Biochemist: The target is a TetR/AcrR family transcriptional regulator from Actinomycetota, possibly just one domain of it, and the binder is a nanobody, numbered sequentially along its chain.

Target: MPQWTKRPVEDLTPRQRAAYEQRVEAIAVAAEQLMRERGAGVTMADVAQAAGIGMSSVYRTFASKDELLAELARRRVGRWAEIWREAQQREDPRAALVDAIWAFVGMDRGEQELADAVRAWVLANRDDFLEVARLGETVVERARDAGLRSDVNHDDVIRASELMAALHRSGAPDAWRRVLTIYVDGLFTPGAEPLPNVE

Starting nanobody: QVKLQESGGGLVQPGGSLRLSCASSVPISLFNYMGWYRQAPGKQRELVAGIRRDGTTEYADSVKGRFTISRDDAKNTVFLQMNSLTTEDTAVYYCNAEYHFKGLPLEYWGQGTQVTVSS

Predicted complex (target, then binder):
């Protein structure tokens, strides 16, 4: 089970809580940026330096790198939920899916340590994660009425975003747009062979 | 919290029939797989029948031809029709659902419903 803090947040005054939340945000933003740049090997000391925060303050906020990674995972999953909620507001179901893929591409850089932390978070928080999945299926269900393949679900959309993020980082900007277009067309291809079930 | 609620269990004579229902608090279209397991006293829990989102079904050999699993997405419910019951079918029957995230199966279980087949 991921650890949230060394001490209960409910024991803080409103002023102390605001300062704590600002510190969490600063540390998390710095850590995410470093992980995007390096992939692996980011230390708590690196994060402290990048955030402009002393080591003791970082450790008061997150007792270990694992606790920091759990917070980053929570933030990543929370952003998935926000992306799906935003997509639900688009009137055009196909455009909603394309916008969601775009948002996921902008967020996910294939950081392995964060990916592992997200998997651990999902295992530990399966009910919360199923609600995020439910938001995504709402968007996908609307798209099925507009020609989306009946065997595509929200997880397929998230996986596609990971592939597009990798292509975006590695290639010329125009190539990934071509690939995204082909992929989206494939999602809406009628009469195709059923997709393999995922074990 | 995700809830799977079984109903339809009870006491029945050999040769009789029962229909079990599993109502889900979330759309069942979300799950990759739903199924029924059973556990008799002193035995390990075993698969009885399963149904995938695309309607593909599977059955334990001991129940083929007698049991039918089905789903009604509009009612968020999975059913198990049990015919030609024998005393060997006496068990607690559990509803199970799996949601798969990037190859990681997240499992959900109901509380179980008792089926007793006796004369």
């Amino acid at each position: 089970m991921p650890q949230w803090t060394k001490r209960p947040v409910e024991d803080l005054t409103p002023r102390q809580r605001a300062a704590y939340e600002q510190r969490v945000e600063a540390i998390a933003v710095a850590a995410e940026q470093l992980m995007r740049e390096r992939g692996a090997g980011v230390t708590m000391a690196d994060v402290a330096q990048a955030a402009g925060i002393g080591m003791s303050s970082v450790y008061r906020t997150f007792a270990s790198k694992d606790e920091l990674l759990a917070e980053l995972a929570r933030r990543r999953v929370g952003r998935w939920a926000e992306i799906w909620r935003e997509a639900q507001q688009r009137e055009d179901p196909r455009a909603a899916l394309v916008d969601a893929i775009w948002a996921f591409v902008g967020m996910d850089r294939g950081e392995q340590e964060l990916a592992d932390a997200v998997r651990a978070w999902v295992l530990a928080n399966r009910d919360d994660f199923l609600e995020v999945a439910r938001l995504g299926e709402t968007v996908v269900e609307r798209a099925r009425d507009a020609g989306l393949r009946s065997d595509v679900n929200h997880d397929d959309v998230i996986r596609a975003s990971e592939l597009m993020a990798a292509l975006h980082r590695s290639g010329a900007p125009d190539a990934w747009r071509r690939v995204l277009t082909i992929y989206v067309d494939g999602l809406f291809t009628p009469g195709a062979e059923p997709l393999p079930n995922v074990e | 919290q995700v809830k799977l609620q079984e109903s339809g269990g009870g006491l029945v004579q050999p040769g009789g029939s029962l229909r079990l229902s599993c109502a889900s608090s979330v759309p069942i279209s979300l799950f990759n797989y739903m199924g029924w397991y059973r556990q008799a006293p002193g035995k390990q829990r075993e698969l009885v029948a399963g149904i995938r989102r695309d309607g593909t079904t599977e059955y334990a050999d001991s129940v083929k031809g007698r049991f039918t699993i089905s789903r009604d997405d509009a009612k968020n419910t999975v059913f198990l029709q049990m015919n030609s019951l024998t005393t060997e079918d006496t068990a607690v029957y559990y509803c199970n659902a799996e949601y798969h995230f990037k190859g990681l199966p997240l499992e959900y279980w109901g509380q179980g419903t008792q089926v007793t087949v006796s004369s």

What is the site like?

Structural biologist: It is mostly helical. The target's W80, V118, V122, L123, F129, L130 and A133 offer nonpolar surface, among the basic R119, R126 and R134 and the acidic D127, E137, E141, D155, E162 and E199. Every structure and binding verdict here comes from computation rather than experiment.

Biochemist: What impact does F31V, in the binder's CDR1, have on binding?

Structural biologist: Predicted binding strength decreases. F31 rests against the target's L130, and the smaller valine probably cannot reach it. The binder's L30 picks up the target's H154, but the starting design remains the running best.

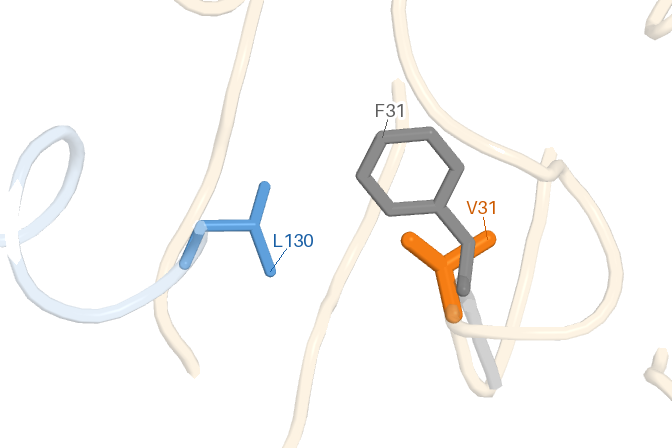
F31V near the target's L130, with the old side chain gray, the new one orange and target residues blue. Throughout, dashed lines are the polar contacts of just the one model drawn; a bond that most other predictions lack is treated as absent in the text.

Biochemist: If the binder carried S29H/N32H/F101W, would binding get stronger?

Structural biologist: Yes, it is predicted to. In CDR1, S29 only grazes the target's E141, whereas H29 hydrogen-bonds to it, and H32 now brushes D155. In CDR3, W101 meets the same target residues as F101: W80, V118, V122 and F129. The larger ring may fill that hydrophobic patch better, though no swap is isolated. This mutant becomes the running best.

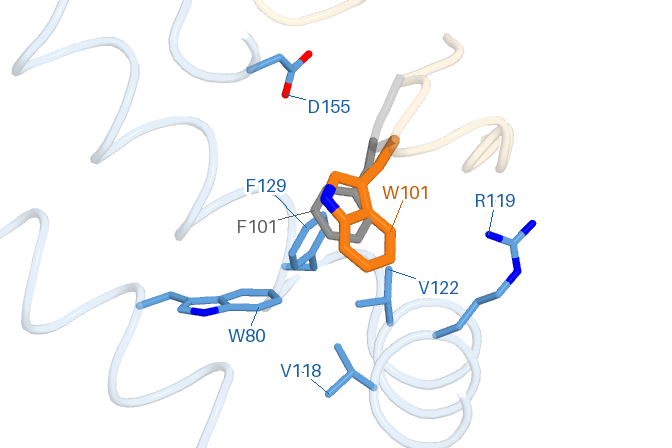
F101W among the target's W80, V118, V122 and F129.

Biochemist: Can Y99W/G103S/E107L/Y108K, all in CDR3, be regarded as beneficial?

Structural biologist: No, it is predicted to be highly detrimental, with no reliable binding pose. In the running best, Y99 lies against the target's F129, L130 and A133 and hydrogen-bonds to H154. Y108 covers R126 and L130, and both it and E107 hydrogen-bond with R126. Disturbing both tyrosines may be too much.

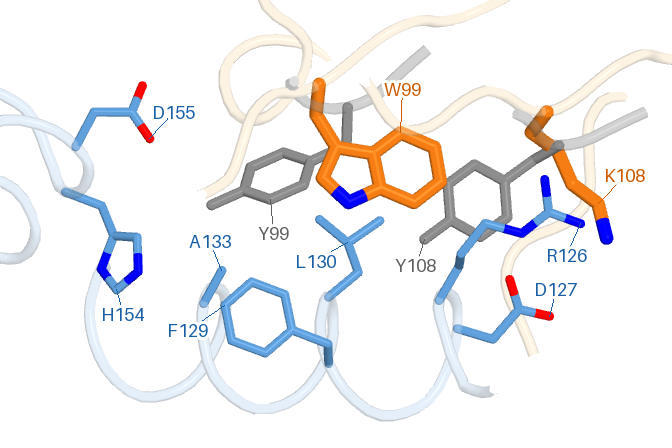
Y99W and Y108K near the target's R126, F129, L130 and H154.

Biochemist: What is the impact of V26A/Y99R/Y108Q?

Structural biologist: Predicted binding falls sharply, and no trustworthy pose emerges. V26 in CDR1 only skims the target's L130, so the likelier cause is trading two aromatic rings for flexible polar chains over nonpolar surface.

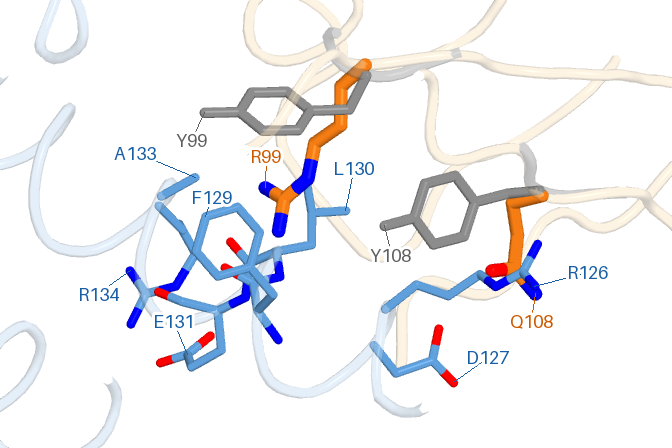
Y99R and Y108Q, overlaid on the earlier pose, near the target's R126, F129 and L130.

Biochemist: Would V26P/Y99H/G103T/L106I strengthen binding?

Structural biologist: No, the prediction is that it weakens instead. H99 keeps only the target's L130, giving up F129, A133 and H154, which is the plausible cost. I106 retains leucine's contacts with V122, R126 and F129, and T103 stays off the target. The weakening comes despite P26 settling on L130 and the binder's R53 pairing with D155.

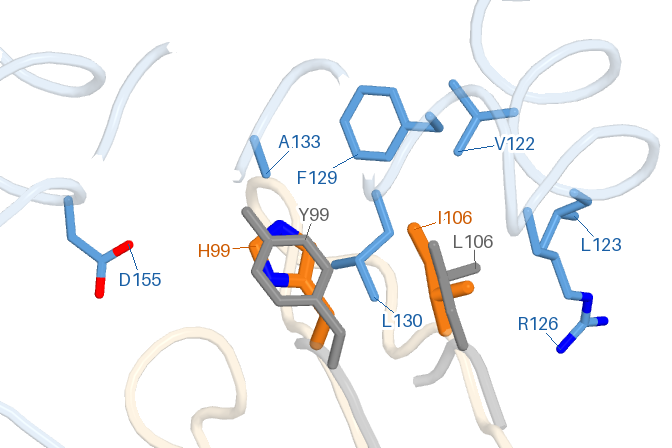
Y99H and L106I near the target's V122, R126, F129 and L130.

Biochemist: Is L30P/R52T/H100Y/E107I beneficial?

Structural biologist: No, it is computed to be very harmful, leaving the pose uncertain. The binder's L30 had leaned on the target's R134 and E137, and proline could distort CDR1. R52 and H100 had only glancing contacts, and E107 bonded to R126 through backbone. The blame cannot be assigned to one swap.

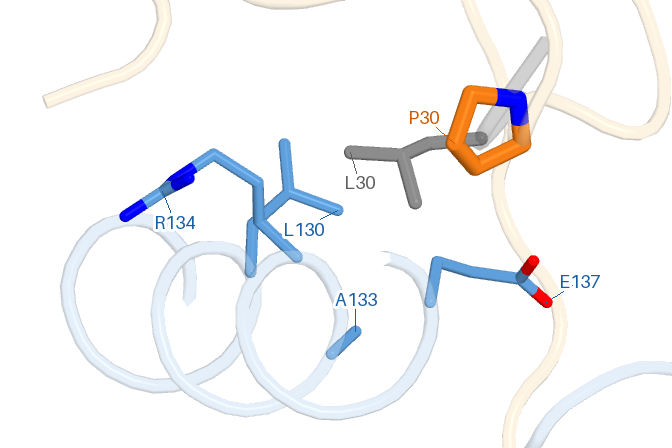
L30P, overlaid on the earlier pose, near the target's R134 and E137.

Biochemist: How does P27F/H29F/L106F/Y108N affect binding?

Structural biologist: Predicted strength drops steeply, with no dependable pose. Phenylalanine cannot make H29's hydrogen bond to the target's E141, and asparagine lacks the ring that Y108 lays over R126 and L130. Extra bulk might also crowd the places where P27 meets R134 and L106 meets V122.

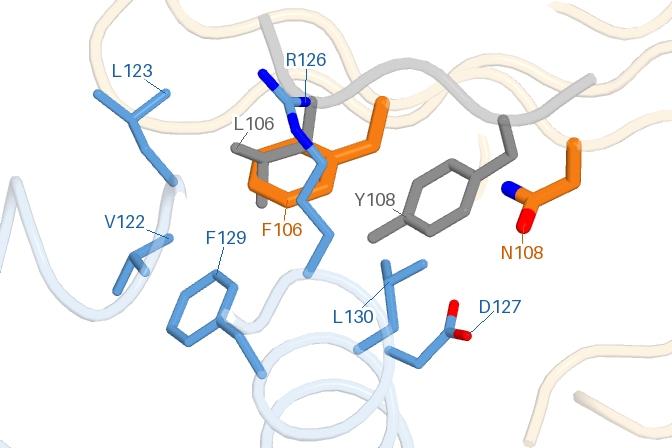
L106F and Y108N near the target's V122, R126, F129 and L130.

Biochemist: Would Y99D alone make binding stronger?

Structural biologist: No, it is expected to be far weaker, and the model cannot place the binder confidently. This isolates position 99. Aspartate removes the ring from the target's F129, L130 and A133 and presumably puts a charge where shedding water is costly.

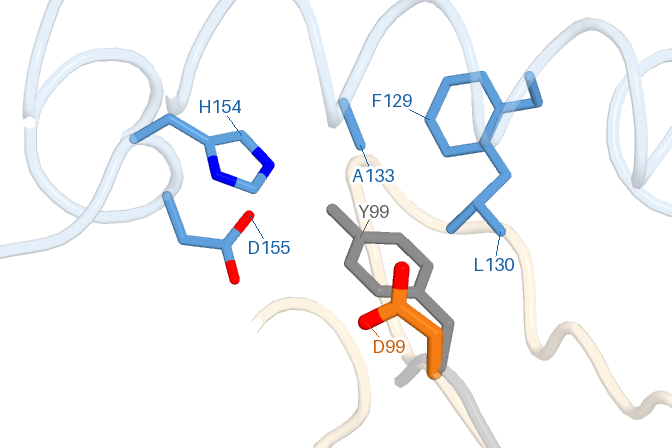
Y99D, overlaid on the earlier pose, near the target's F129, L130, A133 and H154.

Biochemist: Can R52Y/R53S/Y99S/L106F be considered helpful?

Structural biologist: No, it is predicted to be severely detrimental, with no credible pose. The two CDR2 arginines only brushed the target's E199 and N153. Losing the Y99 ring is the stronger suspect, though F106 may also fit poorly against the target's V122 and F129.

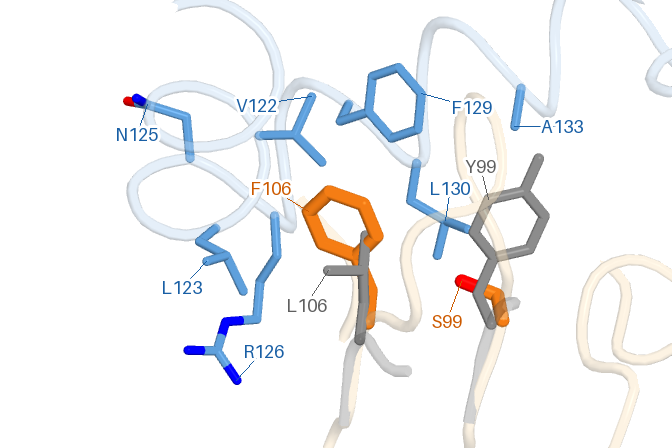
L106F and Y99S, overlaid on the earlier pose, near the target's V122, F129 and L130.

Biochemist: What does V26A/H32D/G103S/Y108F do to binding?

Structural biologist: Predicted strength is essentially unaffected, so the running best stands. F108 loses tyrosine's hydrogen bond to the target's R126 backbone but still covers R126 and L130, and adds D127, which also bonds with the binder's V2. That suggests the ring matters more than the hydroxyl. A26 still skims L130, while D32 and S103 make no lasting contact.

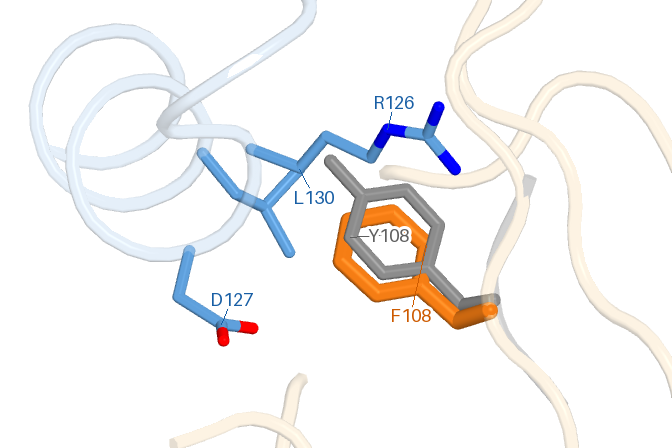
Y108F beside the target's R126, D127 and L130.

Biochemist: If CDR3 carried K102D, would binding get stronger?

Structural biologist: No, it would stay about the same in the prediction. K102 forms a salt bridge with the target's E162. Aspartate pairs with R119 instead, while sitting near the like-charged E162. With both charges nearby, the position seems to exchange one partner for another. The swap is not kept here.

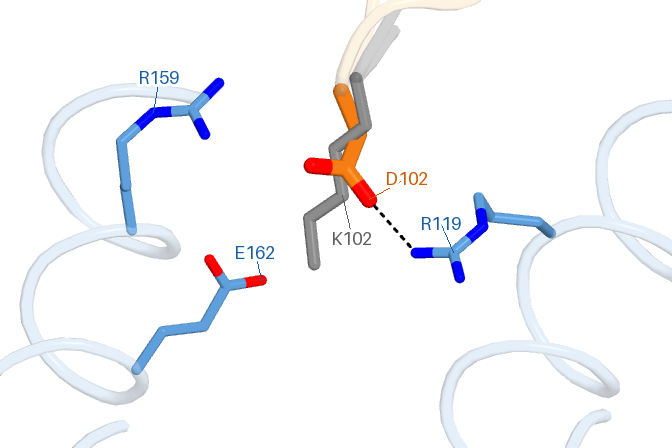
K102D near the target's R119 and E162.

Biochemist: Is H29K beneficial?

Structural biologist: No, it is predicted to be inconsequential, and the running best is unchanged. The hydrogen bond to the target's E141 becomes a salt bridge, and lysine also lies along E137. Competition from water may limit what that pairing is worth.

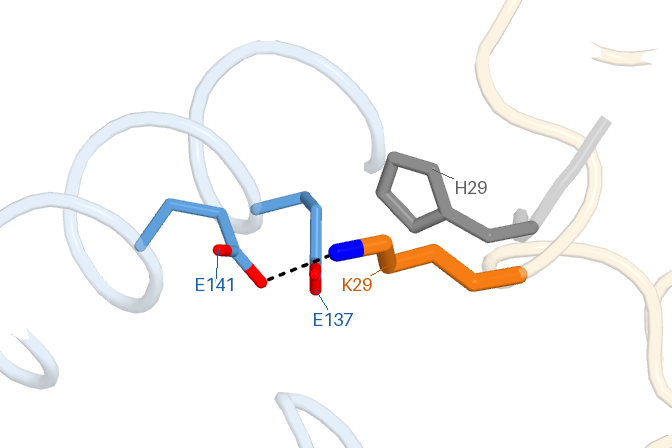
H29K beside the target's E137 and E141.

Biochemist: What is the effect of F31I/L104H/E107M/Y108I?

Structural biologist: Predicted binding decreases greatly, with no convincing pose. Both F31 and Y108 had rings on the target's L130, and L104 lay against R119 and L123, where histidine is a more polar substitute. Those losses could add up, but their shares, and that of E107M, are unresolved.

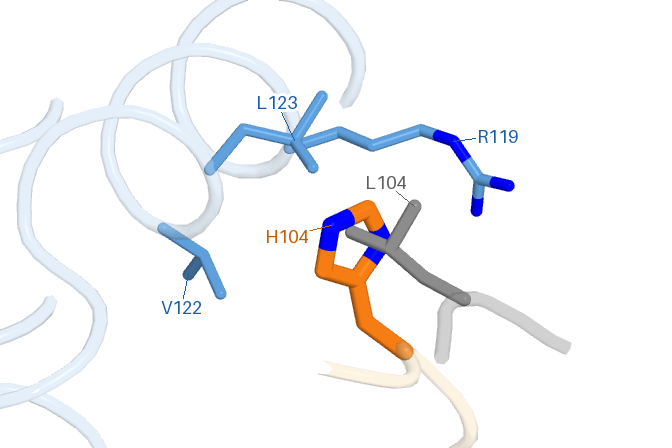
L104H, overlaid on the earlier pose, near the target's R119, V122 and L123.

Biochemist: Would V26F strengthen binding?

Structural biologist: Yes, the prediction says it would. Valine scarcely reaches the target's L130, while phenylalanine lies against both L130 and R134, probably burying more surface. Elsewhere, the binder's H29, R53 and Y108 gain polar links to E137, D155 and D127 respectively, although V2 leaves D127 and L30 leaves R134. This is the new running best.

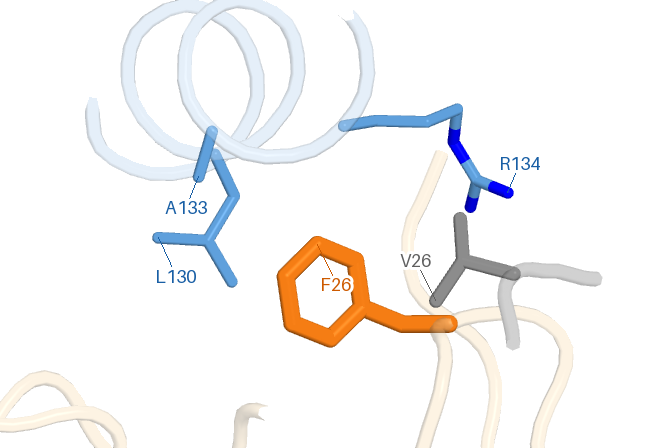
V26F beside the target's L130, A133 and R134.

Biochemist: Can P27Y/L30V/Y99F/L106M be regarded as beneficial?

Structural biologist: No, it is predicted to be detrimental. F99 keeps the nonpolar contacts but cannot hydrogen-bond to the target's H154, and M106 keeps leucine's partners. Y27 and V30 both meet R134, but position 30 gives up E137 and H154. The binder's H29 loses its bond to E137, and R53 switches from D155 to E137. The cost may be spread across these changes.

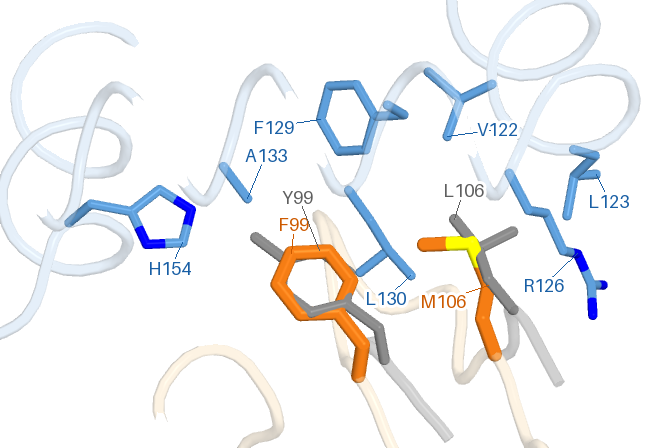
Y99F and L106M near the target's V122, F129, L130 and H154.

Biochemist: What impact does H32Q/D54Q/Y99P have?

Structural biologist: Predicted strength falls a long way, and the pose becomes unreliable. In the running best, H32 hydrogen-bonds to the target's D155 and D54 touches N197. Proline at 99 is the likeliest cause, since it removes the aromatic ring and constrains the CDR3 backbone.

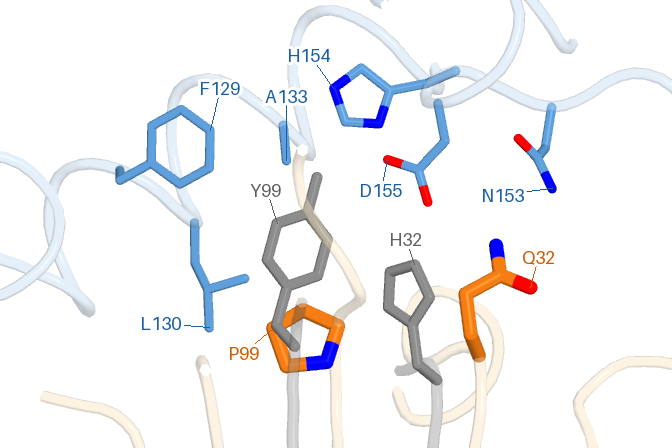
Y99P and H32Q near the target's F129, L130, H154 and D155.

Biochemist: With H29K/T56R/K102D/P105K, would binding get stronger?

Structural biologist: Yes, it is predicted to strengthen, making this the running best. K29 replaces a hydrogen bond to the target's E137 with salt bridges to E137 and E141. In CDR2, T56 had no steady contact, whereas R56 pairs with E199. D102 pairs with R119, still near E162, and K105 stays off the target. H29K and K102D each changed little alone on an earlier running best, so R56 is a plausible contributor, but it is never tested separately.

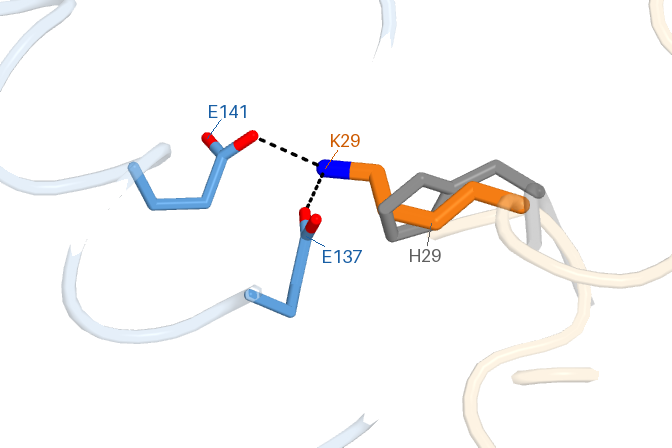
H29K beside the target's E137 and E141.

Biochemist: Which design is best overall?

Structural biologist: That one, which carries V26F/S29K/N32H/T56R/F101W/K102D/P105K relative to the start. It is predicted to bind far better, with a confidently modelled interface.

Final nanobody: QVKLQESGGGLVQPGGSLRLSCASSFPIKLFHYMGWYRQAPGKQRELVAGIRRDGRTEYADSVKGRFTISRDDAKNTVFLQMNSLTTEDTAVYYCNAEYHWDGLKLEYWGQGTQVTVSS

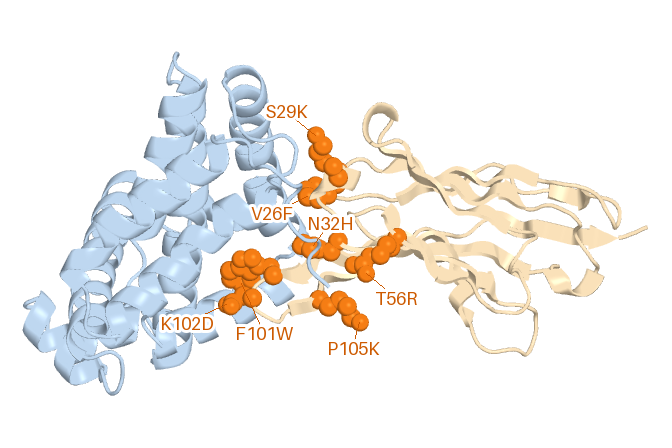
The final complex, with the target pale blue, the binder pale orange and side chains that differ from the start as orange spheres.

Biochemist: So what does this target want from a binder?

Structural biologist: The predictions favor an aromatic and hydrophobic core. That means the binder's Y99 on the target's F129, L130 and A133, a large ring at 101 against W80, V118 and V122, and leucines at 104 and 106 beside V122. Around the target's L130 they favor phenylalanine at 26 and 31, and tyrosine or phenylalanine at 108.

At the edges, the favored design matches the target's acids: the binder's K29 meets E137 and E141, H32 and R53 meet D155, and R56 meets E199. Position 102 tolerates either charge, and a new salt bridge alone need not improve predicted binding.

Avoid shrinking F31 or replacing Y99, especially with aspartate. Every mutant that changes Y99 or puts a nonaromatic residue at 108 is predicted to bind worse, though most carry other swaps too.